# Designing a minibinder for the Listeria head-tail adaptor protein

An isoleucine on a strand of the Listeria head-tail adaptor protein offers a binder both a nonpolar side chain and a backbone open to hydrogen bonding. Around it lie a helix with exposed hydrophobic residues and loops bearing positive charges. The binder is a helical minibinder of 70 residues.

Target sequence: MQKVNHDYFNDGVLYYGALKTVRDDNRKRSEDVFIEQGKLFYQEMSVREQDYMLVNAIGGNLTLKIKTPYRKEAQVYQKVKIGTDIYDVITIDPDRNIRLFWYLEKSGDDNE

Starting design: NSPEEELEAQMNPSELQVLSFMKFLQNIRKAREKRLKKKKSKKSKAQLTQNVMALMAMLTAQFMERMAQQ

Structure prediction before any mutation:
Amino acid sequence: MQKVNHDYFNDGVLYYGALKTVRDDNRKRSEDVFIEQGKLFYQEMSVREQDYMLVNAIGGNLTLKIKTPYRKEAQVYQKVKIGTDIYDVITIDPDRNIRLFWYLEKSGDDNE
Amino acid sequence: NSPEEELEAQMNPSELQVLSFMKFLQNIRKAREKRLKKKKSKKSKAQLTQNVMALMAMLTAQFMERMAQQ
């Protein structure tokens, strides 16, 4: 029986995209709307000590590490939505153009 | 096709490993630049700059591990 020898992305679906500010006449930036640019199945990865050290050296706070299929449109300036949670992308490792490792930080958890 | 895509199509697996690691380094550079633009304090910027040597050591070790698994 043939089995796929590739990664398994069976923990859920993420959406990557951008936040667009919806203005209220009285409250600028009162609400951000997620604008989806693509979706990918993902697998949650265990976070290693070296992952925390890497992300801290970049200046981020790692809250989630995930793996997805490779997608060339995935970029570090994007946001990631999983369920109702929005994450900032700290960085992306495009491992041999086979898969992406995404290093994510919950939005608004630093001095932004 | 872009010139970059044509070059990638000609690469063997080891060359793709190096290329993708260089893309990772570029992503890290962009990520650090984004953080530097958001930091207002000289102390916070100095801390981020000071971490470069530790970062490069970690990335070198990771690259060597990836190449050794061939």

All structures here are modelled, and every effect on binding is a prediction that no experiment has checked.

At the start, binder helix 2 crosses that isoleucine, target I92, while helix 3 rests against target L54 and A57. Each variant is made from, and compared with, the best design so far, called the baseline.

## The central strand and its surroundings

F24H replaces the helix 2 phenylalanine that lies against target I92 and D93. The variant ranks far worse and cannot be placed reliably on the target. Histidine keeps a flat ring but is smaller and more polar, which probably makes it a poor partner for the isoleucine.

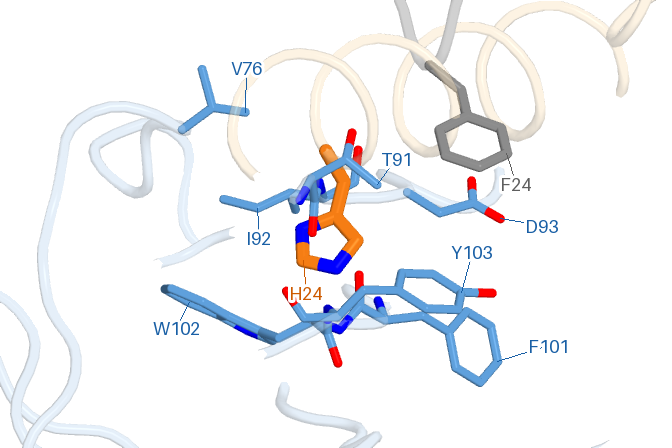
F24H overlaid on the baseline pose near target I92 and D93, with the old side chain in gray, the new one in orange and target residues in blue. These views use one predicted model apiece and draw its polar contacts as dashes; the text goes by what most predictions agree on, which may be fewer bonds.

F24K puts a flexible, charged chain in place of the same ring over target I92 and D93. This is expected to reduce affinity sharply. No trustworthy bound arrangement emerges, and the likely costs are the lost ring surface and a charge partly shielded from water.

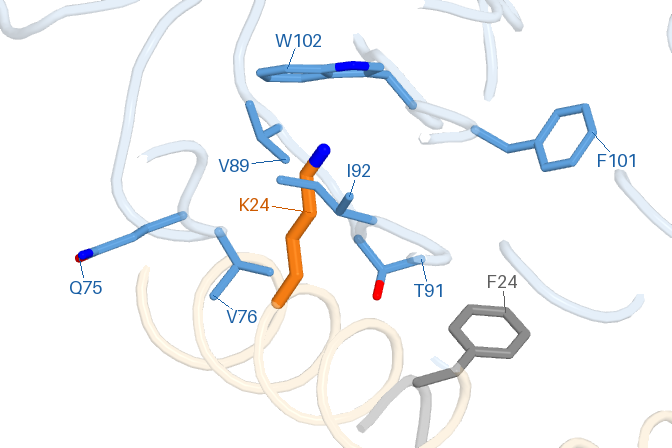
F24K overlaid on the baseline pose near target V76, T91 and I92.

E8K/F24R/N27D/L55V reaches across the binder's helices. Besides the F24 ring, it replaces E8, which grazes target N97; N27, which touches target V76 and hydrogen bonds to the I92 backbone; and L55, which meets target L54 and A57. It ranks far below the baseline, with no dependable pose. Arginine at 24 fits the earlier pattern, but the other mutations may share the blame.

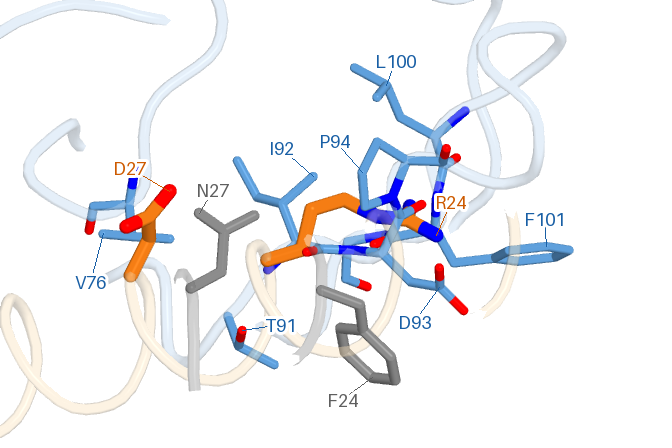
F24R and N27D overlaid on the baseline pose near target V76, I92, D93 and P94.

## The flanking helix and loops

L16M/S20D/R35P/N51F alters both flanks. Binder L16 brushes target R96 and N97, while S20 touches target D95 and R96 and bonds to the latter's backbone. Binder R35 bonds to the target G59 backbone and pairs with E105, and binder N51 rests on target A57. A large reduction in affinity is expected. The placement is too uncertain to read contacts from, though proline could distort helix 2 and aspartate at 20 could repel target D95.

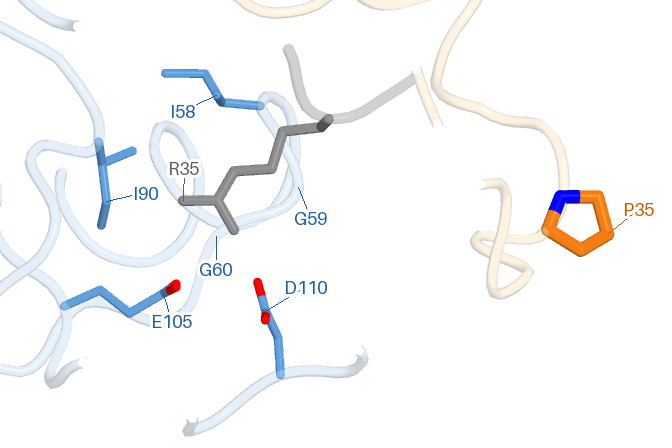
R35P overlaid on the baseline pose near target I58, G59 and E105.

In K30I/K34Y/L48F/L59W, the outgoing K30 contacts target V76 and the outgoing L59 contacts target L54. Binder K34 only skims target V76 and V89, as L48 does target A57 through G59. The variant ranks far worse. Binder I30 and W59 keep the old partners and F48 sits more fully on its patch, but Y34 has no lasting contact. Binder R35 also loses target G59, and binder M58 loses target L54. The bulky rings may shift the helices in a way that contacts gained elsewhere do not repay.

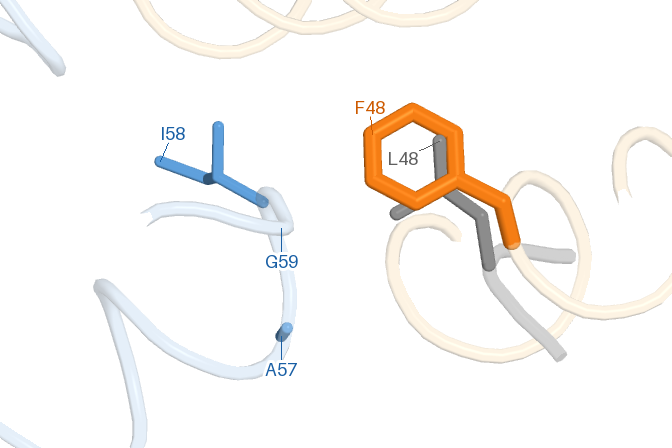
L48F beside target A57, I58 and G59.

K30V/L48V/L55P/M58V revisits K30, on target V76, and the lightly engaged L48. It also replaces binder L55, on target L54 and A57, and binder M58, on target M53 and L54. Predicted affinity falls steeply. Binder V30 still reaches target V76, but V48 is out of contact and both P55 and V58 lose target L54. Thinner coverage of that leucine and a proline inside helix 3 are plausible causes.

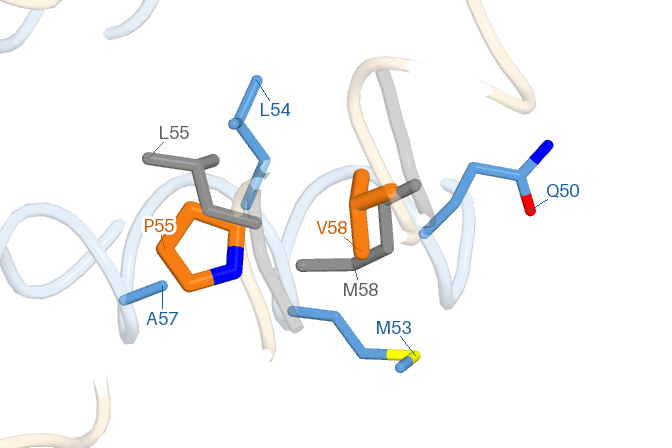
M58V and L55P facing target M53, L54 and A57.

A31L enlarges a helix 2 alanine that just reaches target I58 and I90. It ranks worse. The leucine engages both residues, yet binder I28, R35 and N51 lose their packing against target I58, G59 and A57, respectively. Despite some gains elsewhere, the extra bulk seems to prop its neighbors away from the target.

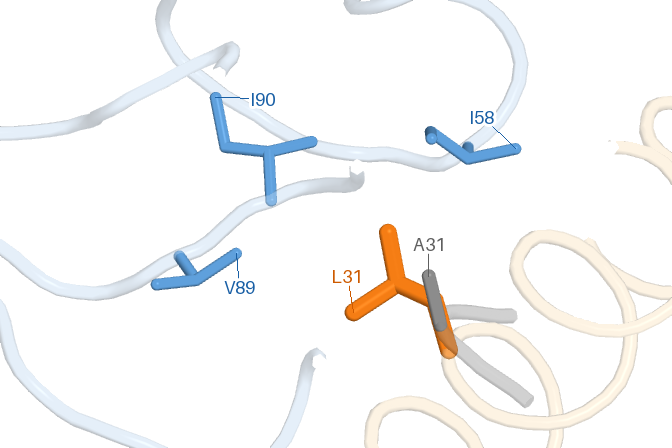
A31L next to target I58, V89 and I90.

## The start of helix 2 and the basic loops

S14K changes a serine early in helix 2 that has no regular partner on the target. The variant ranks far better and becomes the baseline. The lysine has no partner either. Elsewhere, binder L16 settles against target R96 and F24 extends to target L54 and P94, while binder I28 and M58 lose contacts with the target helix. An indirect effect on the shape or seating of helix 2 is possible, but the contacts do not explain a gain this large.

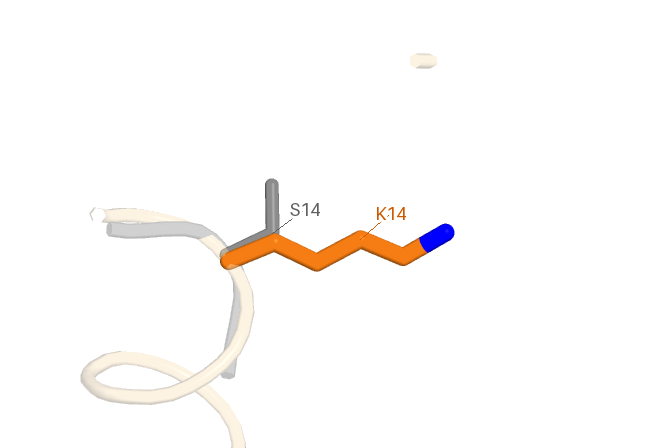
S14K, with no target residue close enough to be drawn.

E5D/P13D/R32L/Q50R is built on the design carrying K14. There, E5 in binder helix 1 touches target K72, while P13, R32 and Q50 make no sustained contact. The set is expected to enhance affinity, and all of it passes into the baseline. Binder D5 forms a salt bridge with target K72, and D13 forms one with target R96. Binder L16, S20 and R35 also gain contacts with target N97, R96 and I58, respectively. Matching acids to the basic loops is a likely reason, although no mutation is tested alone.

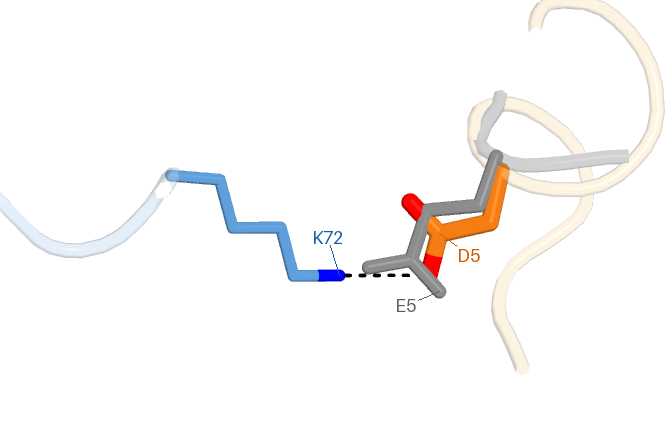
E5D beside target K72.

## The tyrosine edge

D5E/Q10E/K23R/K30L acts on binder D5, paired with target K72; Q10, which stays clear of the target; K23, hydrogen bonded to target Y70; and K30, lying across target V76 and Y77. It ranks about level with the baseline and is not kept. Binder E5 and R23 preserve the salt bridge and hydrogen bond, as conservative swaps often do, while L30 drops out of contact.

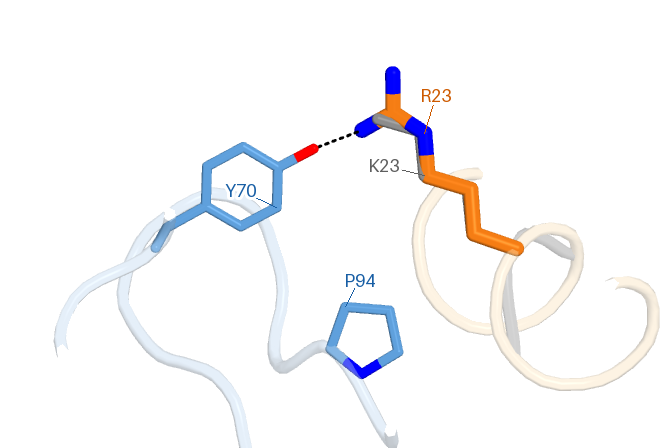
K23R near target Y70 and P94.

K30E reverses the charge of the lysine over target V76 and Y77. Expected affinity is essentially unchanged, and the baseline stands. The glutamate retains only a glancing contact with target V76, suggesting that the lysine's contacts contribute little.

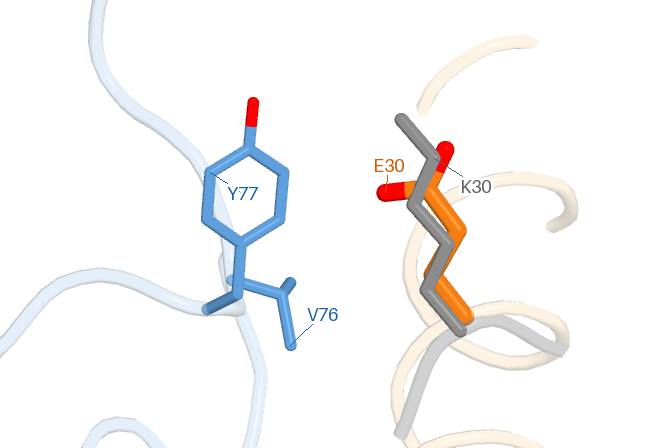
K30E near target V76 and Y77.

Of the binder residues replaced in Q10S/K23R/M56I/A61P, only K23 engages the target, through its bond to Y70. The ranking hardly moves, so the mutations are left behind. Arginine again keeps that bond, and the others remain off the interface. Even proline appears tolerable at position 61, perhaps because it displaces no contact.

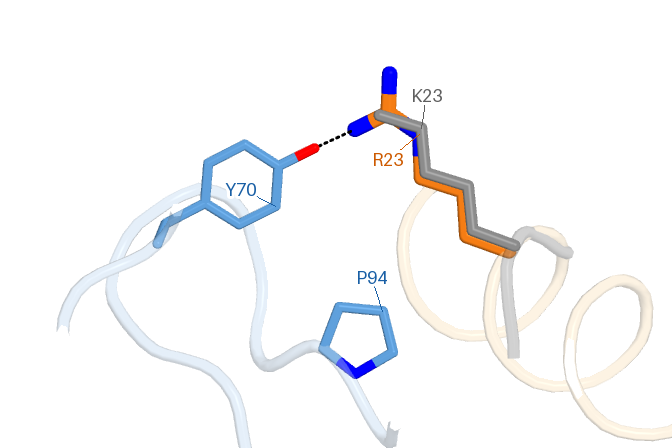
K23R, from Q10S/K23R/M56I/A61P, beside target Y70 and P94.

E33K replaces a helix 2 glutamate that hydrogen bonds to target Y77. This variant ranks about the same and is not adopted. The lysine finds no stable partner, so the bond is probably worth little, as is common where water can substitute.

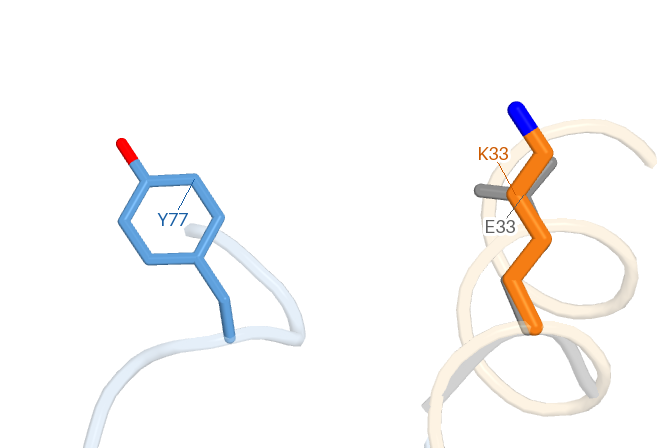
E33K near target Y77.

K23M/N27R/K30D/L48Q replaces binder K23, bonded to target Y70; N27, on target V76 and the I92 backbone; K30, on target V76 and Y77; and L48, which in this baseline rests on target I58. It is expected to reduce affinity greatly. Binder M23 moves to target P94, D30 disengages, and Q48 trades its nonpolar contact for a bond to the target A57 backbone. Binder R27 bonds to target Q75 and still touches I92, but the backbone bond is gone. Since K30E is tolerated, the mutations at 23, 27 and 48 are the likelier causes, though their effects cannot be separated.

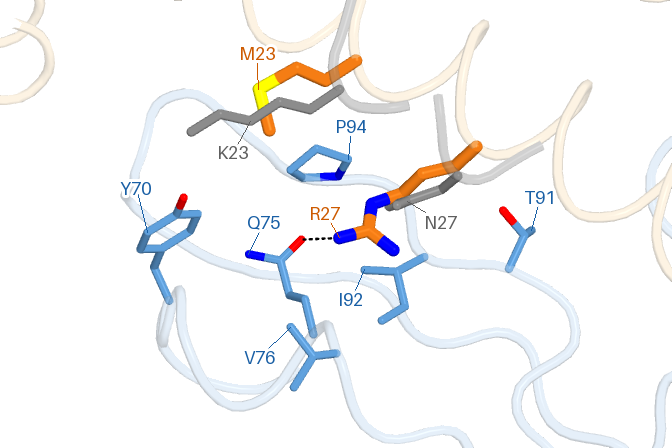
N27R and K23M among target Y70, Q75, V76, I92 and P94.

## The glycine loop and the center

R35E puts an acid in place of the arginine that lies along target I58 and G59, bonds to the G59 backbone and pairs with E105. Little change in affinity is predicted, and the baseline keeps arginine. The glutamate holds only target I58, while binder K34 picks up target V76. The salt bridge and backbone bond thus appear dispensable.

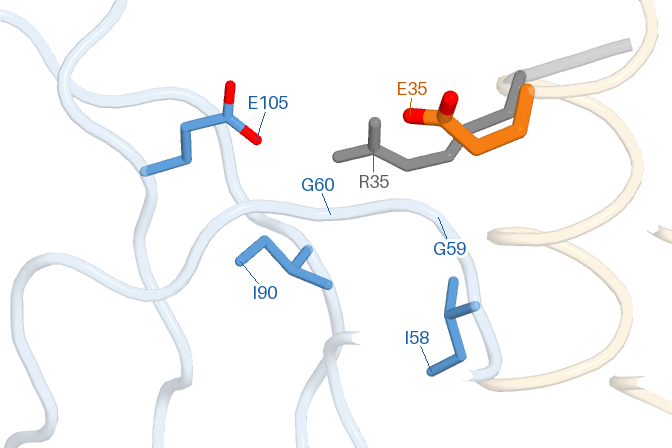
R35E near target I58, G59 and E105.

F24Y/K30A/R35H/L48Y adds a hydroxyl to the ring that now spans target L54, I92, D93 and P94. It also replaces binder K30, on target V76 and Y77; R35, on target I58, G59 and E105; and L48, on target I58. The variant ranks worse. Binder Y24 loses target L54 and Y48 leaves the surface, while A30 keeps only target Y77 and H35 only target G59. Because positions 30 and 35 each tolerate a charge reversal, suspicion falls on the nonpolar contacts lost at 24 and 48.

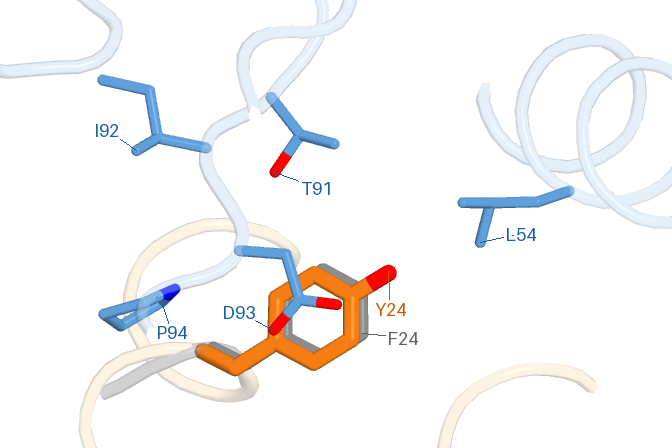
F24Y among target L54, I92, D93 and P94.

## The whole interface

The best design carries S14K and E5D/P13D/R32L/Q50R. It ranks far better than the start, and its interface is predicted with confidence.

Final design: NSPEDELEAQMNDKELQVLSFMKFLQNIRKALEKRLKKKKSKKSKAQLTRNVMALMAMLTAQFMERMAQQ

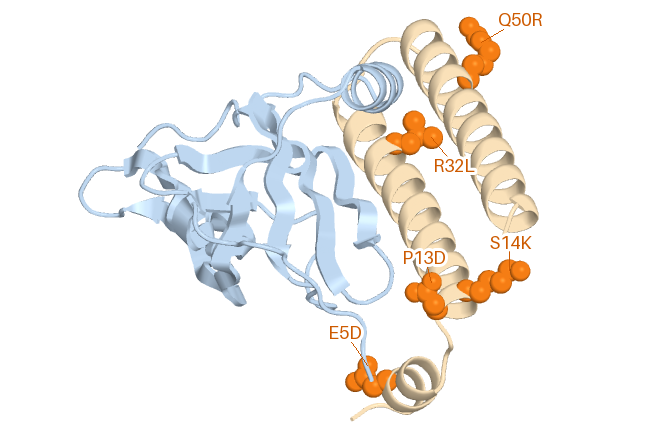
The final complex, with the target in pale blue, the binder in pale orange and side chains that differ from the start as orange spheres.

The predictions favor phenylalanine at binder position 24, covering target L54 and I92 through P94. They also favor a small residue at 31 and lysine at 14, although that lysine has no steady partner on the target.

Evidence from combined mutations is less direct. It supports asparagine at binder position 27 for the target I92 backbone, leucines at 48 and 55 against the target helix, and acids at 5 and 13 facing target K72 and R96. Either lysine or arginine at 23 serves target Y70. Binder positions 30, 33 and 35 touch the target but each accepts a reversed charge.

The clearest things to avoid are histidine or a positive charge at 24 and added bulk at 31. Variants with proline at 35 or 55, or with large rings at 48 and 59, also rank worse, though always in the company of other mutations.